A binder for this site on a bacterial DUF5678 domain-containing protein faced a mixed chemical problem. Glutamate and aspartate side chains, which are costly to strip of water without a polar partner, lay among small hydrophobic groups, aromatic rings and the exposed backbone near the N-terminus.

The target's sequence: MAVGDFMTKEEIYAEFESEWIVLKDPVVENYEVKGGILVSHGKDRDAVYAKMSEIPIPRSIATMYTGKIPKGTAVVI

The starting antibody Fv: VH: EVQLVESGGGLVQPGGSLRLSCAASGFTFREYWMSWVRQAPGKGLEWVANINATGSNTYYLDSLKGRFTISRDNAKNSLYLQMNSLRAEDTAVYYCARRQNRKSKDSGPWGQGTLVTVSS VL: DIQMTQSPSSLSASVGDRVTITCRASQGIDDDLAWYQQKPGKAPKLLLYAADKLASGVPSRFSGSGSGTDFTLTISSLQPEDFATYYCQQQYNYPWTFGQGTKVEIK

Predicted structure:
């Protein structure tokens, strides 16, 4: 996927493994991000988020993380 | 078992038009972004256009915008390239290709290509 | 536009040789780089994607490395079927661009 592609949420999750994502002009339905135009992606959150400053004003931004919550939390009943 | 077969190439005069087709089989075509890539005789590869899985978004080499149109028919498992106002520099073998997903080892094949010759 | 420069443009090698081809991007492309093999009269075949990931069915003698601007394709022990032209391609930004190709010939 290239910078500038419109990607659905499903495409983003299918494409990027445990990456931070910045979108511009996101499509939002029922308070959920359904997709947007890819601005940056990567493993280093600070580097990915630094690209937000390059989005022209007026701007609409969404961020995502495609990784998973760590497993193995023990619970004693 | 994954196959892409291009057709519609041929000899055309400058200013003419051609429509290329790419028939897909062996995979769920509607789930994949598709590309056209061309190669002039004896030259390297040049990207032409991309289309997303639904056909709602298209992307072009800037010099081809307004002359070339990528489209798809997911019911027919087919990808198209409409080429208008053809020029000599458009002479090339045109390949269709399935876009590679970064999380999958299964690479999409390229078709064997179809030759477009634009000659005055 | 991001220009991709391959080096060398051609090389001659013998069966069993270690072959290295480089690809340099005019700006950072993260790991959004693919390598292709093309034999005369045939379509390109994907070798590597995401800079270093081997495509299905590609022999393990092919490997890739690099990130940012400098990338390398290595063939650890050249085989007769490896004589072809090799292309790198960036998919980081539009337009997608290819290197000019590296022709690997039998010595």

Residues are numbered sequentially along each chain, without an antibody numbering scheme. All structures and effects described here came from computation, and none was measured by experiment.

## Design 1: heavy-chain 102

The model said heavy-chain R102Y greatly weakened the interface. In CDR-H3, Arg102 had formed a salt bridge with the target's Glu19, rested against Glu15 and Phe16, and hydrogen-bonded to Glu15 through its own backbone. With tyrosine, no reliable binding arrangement emerged, suggesting that this acidic patch needed the positive charge.

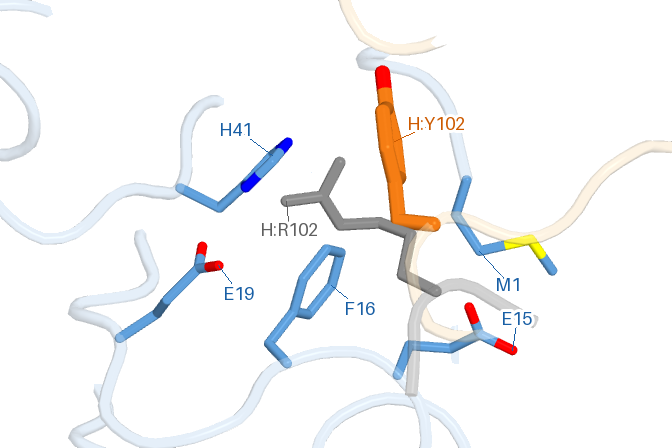
Heavy-chain R102Y, with the old side chain gray, the new one orange, and target residues including Glu15, Phe16 and Glu19 blue. Here and below, any dashes link polar atoms that lie close in one sampled model; the description keeps to bonds found in a majority of the models.

## Design 2: heavy-chain 31

Owing to heavy-chain E31R, the predicted complex strengthened, and this became the running best. Neither residue at this CDR-H1 position touched the target consistently, so contacts did not explain the gain. Reversing the charge may have improved long-range attraction to the acidic surface.

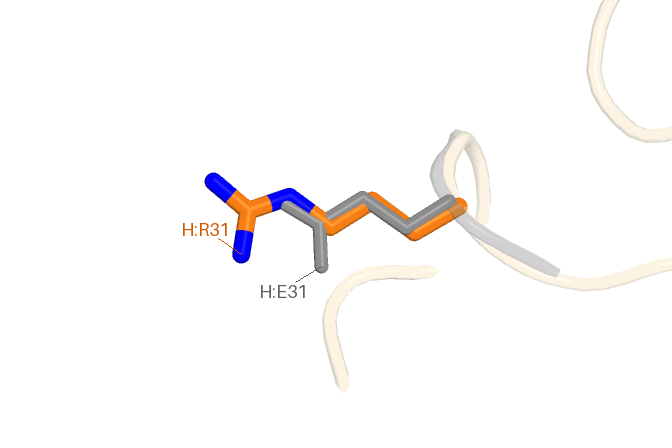
Heavy-chain E31R, with no target residue near enough to draw.

## Design 3: light-chain 91

Next came light-chain Q91E, which hurt predicted binding. Glutamine and glutamate in CDR-L3 both only grazed the target's Met1 and Ala2, while heavy-chain Arg102 gained contact with target His41. The added negative charge was a plausible cause of the loss.

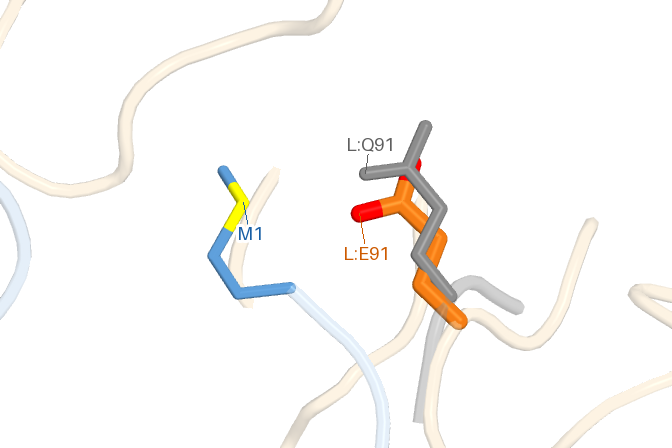
Light-chain Q91E beside target Met1.

## Design 4: light-chain 93

The light-chain N93S substitution was roughly neutral for predicted affinity and was not kept. In this comparison, both asparagine and serine merely brushed the target's Ala2 and Val3, so shortening this CDR-L3 side chain apparently cost little.

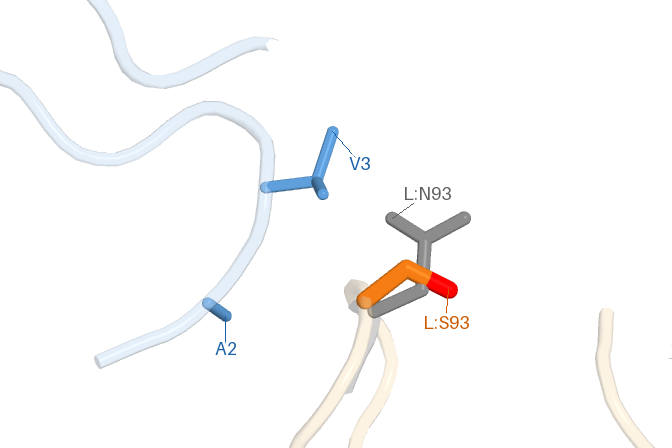
Light-chain N93S beside target Ala2 and Val3.

## Design 5: light-chain 30

According to the model, light-chain D30N strengthened the interface, and it joined heavy-chain E31R in the running best. In CDR-L1, Asp30 had hardly reached the target's His41, whereas Asn30 hydrogen-bonded to its backbone. An amide can donate a hydrogen bond where a carboxylate cannot, and losing a negative charge may also have helped.

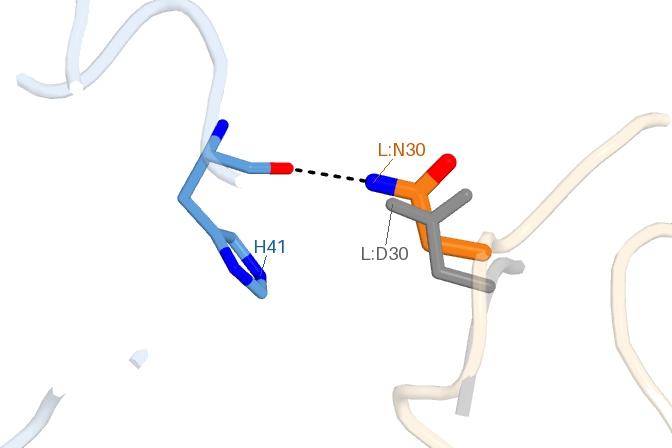
Light-chain D30N beside target His41.

## Design 6: heavy-chain 59 and 99

With heavy-chain Y59D + R99F, the predicted complex weakened sharply. Tyr59 in CDR-H2 had lain against the target's Asp5 and hydrogen-bonded to the Phe6 backbone. Arg99 in CDR-H3 had contacted target Met1 and paired with Glu15. The variant could not be placed with confidence. Putting an acid near Asp5 and removing a positive charge near Glu15 were both plausible causes.

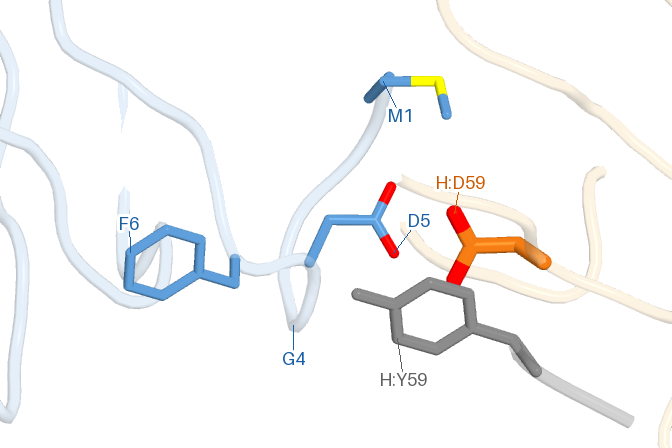
Heavy-chain Y59D near target Met1, Gly4, Asp5 and Phe6.

## Design 7: heavy-chain 102 and light-chain 94

Consider heavy-chain R102F + light-chain Y94I, which badly hurt predicted binding and left the complex's geometry uncertain. Phenylalanine could not reproduce the Arg102 salt bridge to target Glu19. Tyr94 in CDR-L3 had rested on the target's Ala2 and Asp5 and hydrogen-bonded to Asp5, a bond unavailable to isoleucine's side chain. Either loss could have been responsible.

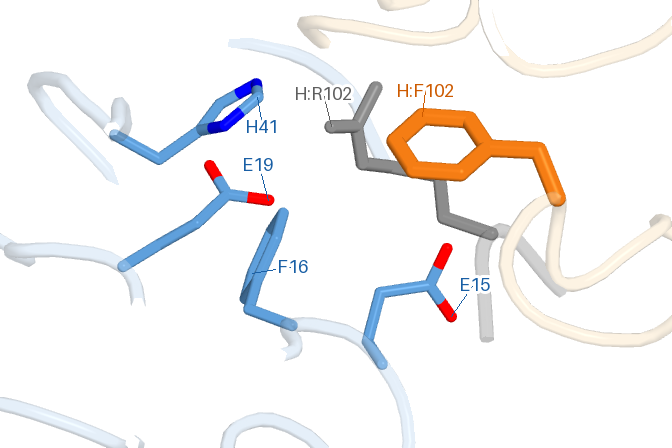
Heavy-chain R102F, laid onto the earlier design's pose, near target Glu15, Phe16 and Glu19.

## Design 8: heavy-chain 103 and light-chain 94

The heavy-chain K103N + light-chain Y94F substitutions greatly reduced predicted affinity. Lys103 in CDR-H3 had stretched along target residues Ala14 to Glu17, hydrogen-bonding to the Tyr13 backbone and forming a salt bridge with Glu17. No dependable arrangement was found for the variant. Asparagine lacked lysine's reach and charge, and phenylalanine lacked tyrosine's hydroxyl, but their effects could not be separated.

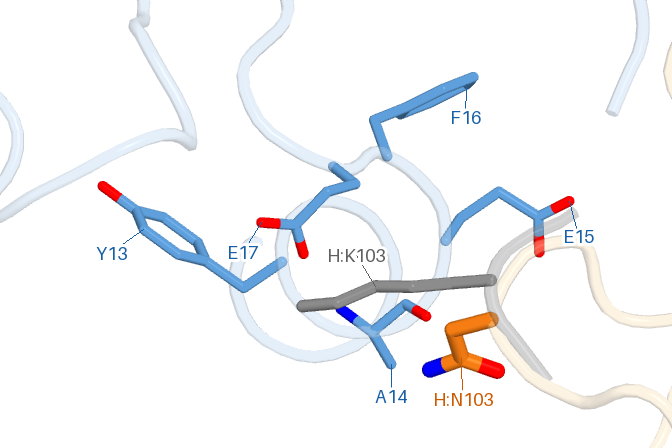
Heavy-chain K103N, laid onto the earlier design's pose, along target residues Tyr13 to Glu17.

## Design 9: light-chain 93

The model said light-chain N93S, now alongside light-chain Asn30, left the interface about as strong as in the running best. Both side chains again barely met the target's Ala2 and Val3, and asparagine stayed.

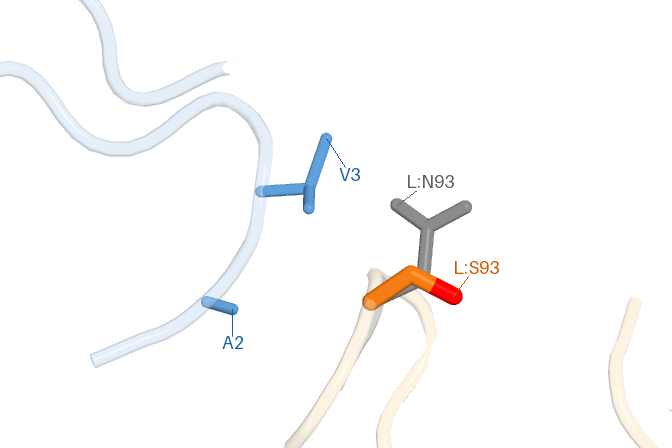
Light-chain N93S next to target Ala2 and Val3.

## Design 10: light-chain 94

Owing to light-chain Y94K, the predicted complex became much weaker. Lysine formed a salt bridge with the target's Asp5 and a hydrogen bond to the Val3 backbone, and light-chain Asn93 settled against Val3. However, tyrosine's packing against Ala2 and Asp5 was gone. A flexible, charged chain was apparently a poor substitute for the ring, even with a complementary charge.

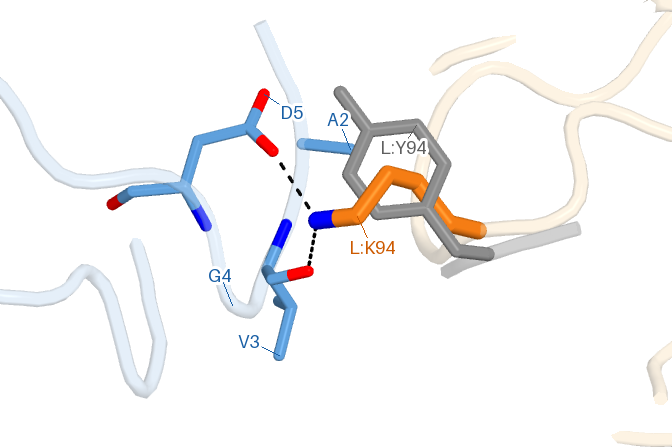
Light-chain Y94K beside target residues Ala2 to Asp5.

## Design 11: light-chain 94

Now take light-chain Y94Q, which severely hurt predicted binding and gave no trustworthy model of the complex. Glutamine could in principle hydrogen-bond to the target's Asp5, but had no ring to lay against Ala2 and Asp5. All the replacements tried here were consistent with a need for both ring and hydroxyl.

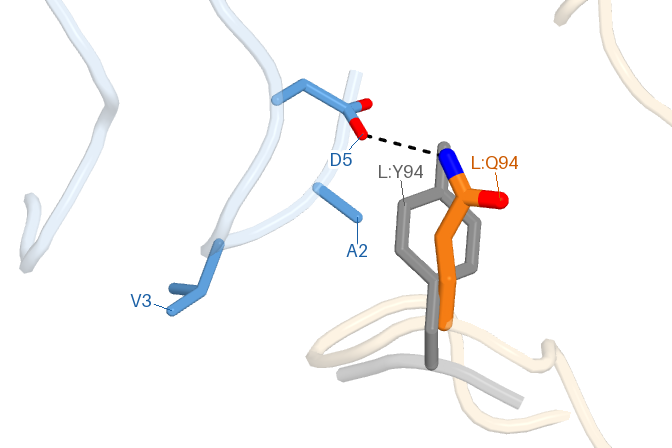
Light-chain Y94Q near target Ala2, Val3 and Asp5.

## Design 12: heavy-chain 108 and light-chain 96

The heavy-chain G108S + light-chain W96L substitutions enhanced predicted affinity, and both entered the running best. Neither glycine nor serine at this CDR-H3 position made lasting target contact. In CDR-L3, Trp96 by then only skimmed the target's Ala2, as did leucine. Contacts did not explain the gain, and neither change could be credited alone.

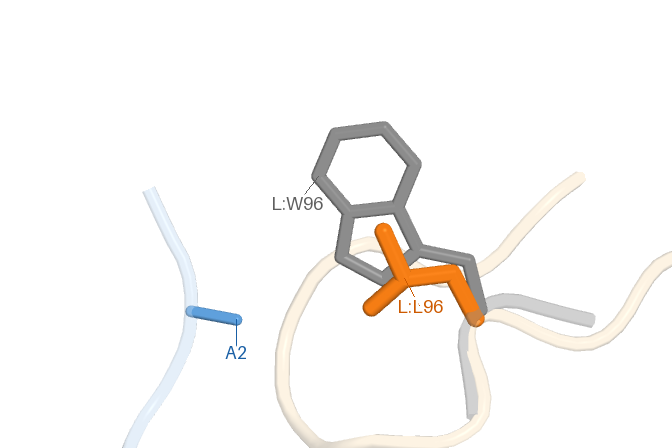
Light-chain W96L beside target Ala2.

## Design 13: heavy-chain 99 and 103

In the model, heavy-chain R99Y + K103R weakened the interface. Arg99 by then contacted only the target's Met1; tyrosine kept that contact and added a hydrogen bond to the Met1 backbone. Arg103 preserved lysine's packing and its bond to the target's Tyr13 backbone, but lost the Glu17 salt bridge. The backbone bond from heavy-chain Arg102 to target Glu15 also disappeared. These losses may have outweighed the new bond.

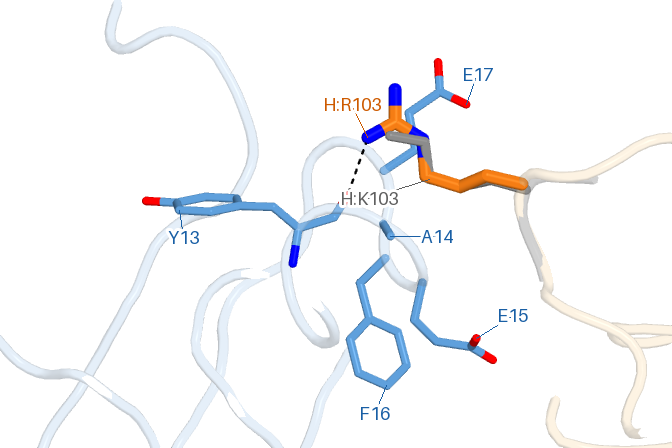
Heavy-chain K103R along target residues Tyr13 to Glu17.

## Design 14: heavy-chain 101 and 103

With heavy-chain N101T + K103L, the predicted complex weakened. Asn101 in CDR-H3 had hydrogen-bonded to the target's Glu15 and the Ala14 backbone, while threonine scarcely reached Glu15. Leu103 still lay along target residues Ala14 to Glu17, but without lysine's hydrogen bond or salt bridge. Packing alone seemed insufficient on this polar stretch.

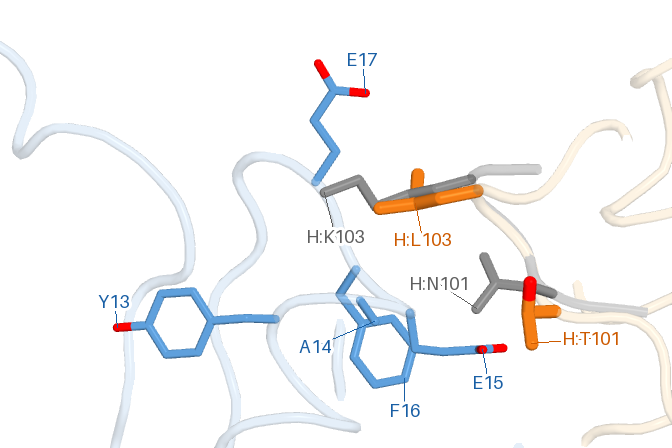
Heavy-chain N101T + K103L along target residues Tyr13 to Glu17.

## Design 15: heavy-chain 57

Turning to heavy-chain N57F, predicted binding hardly changed. Asn57 in CDR-H2 had been at the fringe of the target's Phe6, and phenylalanine made fuller contact with it. That extra contact brought no clear benefit, so the change was dropped.

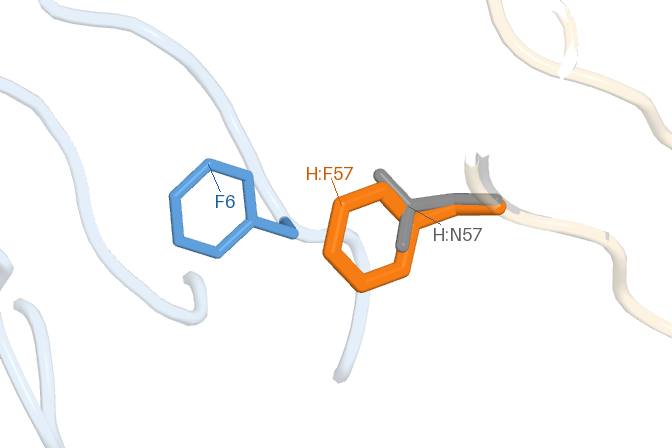
Heavy-chain N57F beside target Phe6.

## Design 16: light-chain 31

The light-chain D31E substitution reduced predicted affinity. Asp31 in CDR-L1 had lightly touched the target's His41, while the longer glutamate held no consistent contact. With the charge unchanged, so small a difference did not readily explain the result.

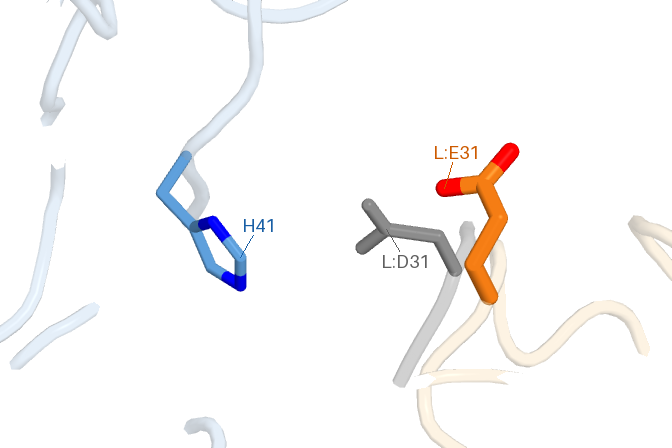
Light-chain D31E near target His41.

## Design 17: light-chain 32

The model said light-chain D32Q weakened the interface. Asp32 in CDR-L1 had both packed against and hydrogen-bonded to the target's His41. Glutamine kept a bond to His41 and added one to the target's Met1 backbone, but lost the packing. The short carboxylate may have suited the histidine better.

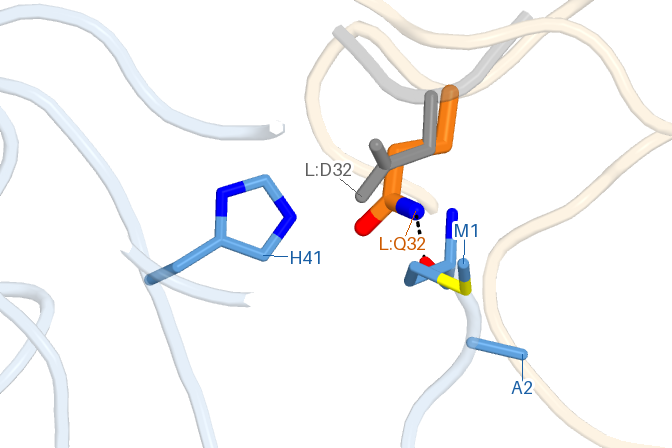
Light-chain D32Q near target Met1, Ala2 and His41.

## What the predictions favored

The overall best was design 12, carrying heavy-chain E31R + G108S and light-chain D30N + W96L. It was predicted to bind far better than the starting antibody, with a confidently modelled interface.

Its sequence: VH: EVQLVESGGGLVQPGGSLRLSCAASGFTFRRYWMSWVRQAPGKGLEWVANINATGSNTYYLDSLKGRFTISRDNAKNSLYLQMNSLRAEDTAVYYCARRQNRKSKDSSPWGQGTLVTVSS VL: DIQMTQSPSSLSASVGDRVTITCRASQGINDDLAWYQQKPGKAPKLLLYAADKLASGVPSRFSGSGSGTDFTLTISSLQPEDFATYYCQQQYNYPLTFGQGTKVEIK

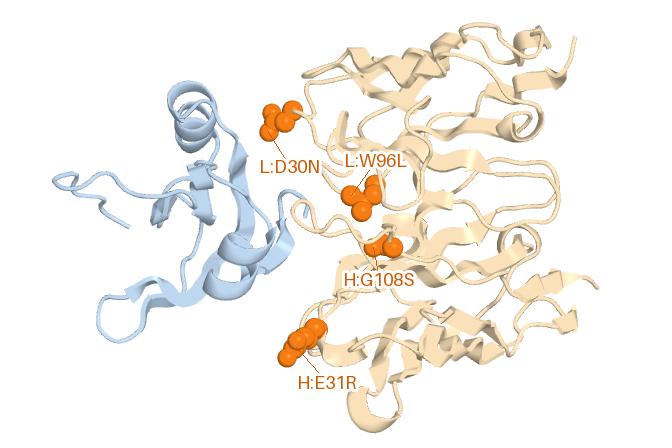
The final complex, with the target pale blue, the binder pale orange, and side chains that differ from the start shown as orange spheres.

The predictions favored a polar, positively charged CDR-H3 against the target's Tyr13 to Glu19 stretch: heavy-chain Asn101 bonding to Ala14 and Glu15, Arg102 pairing with Glu19, and Lys103 pairing with Glu17. Toward the target's N-terminus, they favored aromatic residues that could also hydrogen-bond, most clearly light-chain Tyr94 at Asp5. Heavy-chain Tyr59 at the Phe6 backbone and Trp33 at Glu11 fitted that pattern, though neither was changed on its own. Heavy-chain Arg99 on target Met1 and light-chain Tyr92 on target Val3 also contributed contacts. At target His41, the preferred partners were a neutral amide at light-chain 30 and a short acid at light-chain 32.

Gains came at the margins, and the two from single changes each removed a negative charge. The predictions argued against adding acids, replacing the charged CDR-H3 side chains with uncharged ones, or giving up light-chain Tyr94. They also cautioned against judging a change by a new hydrogen bond or salt bridge without asking what it displaced.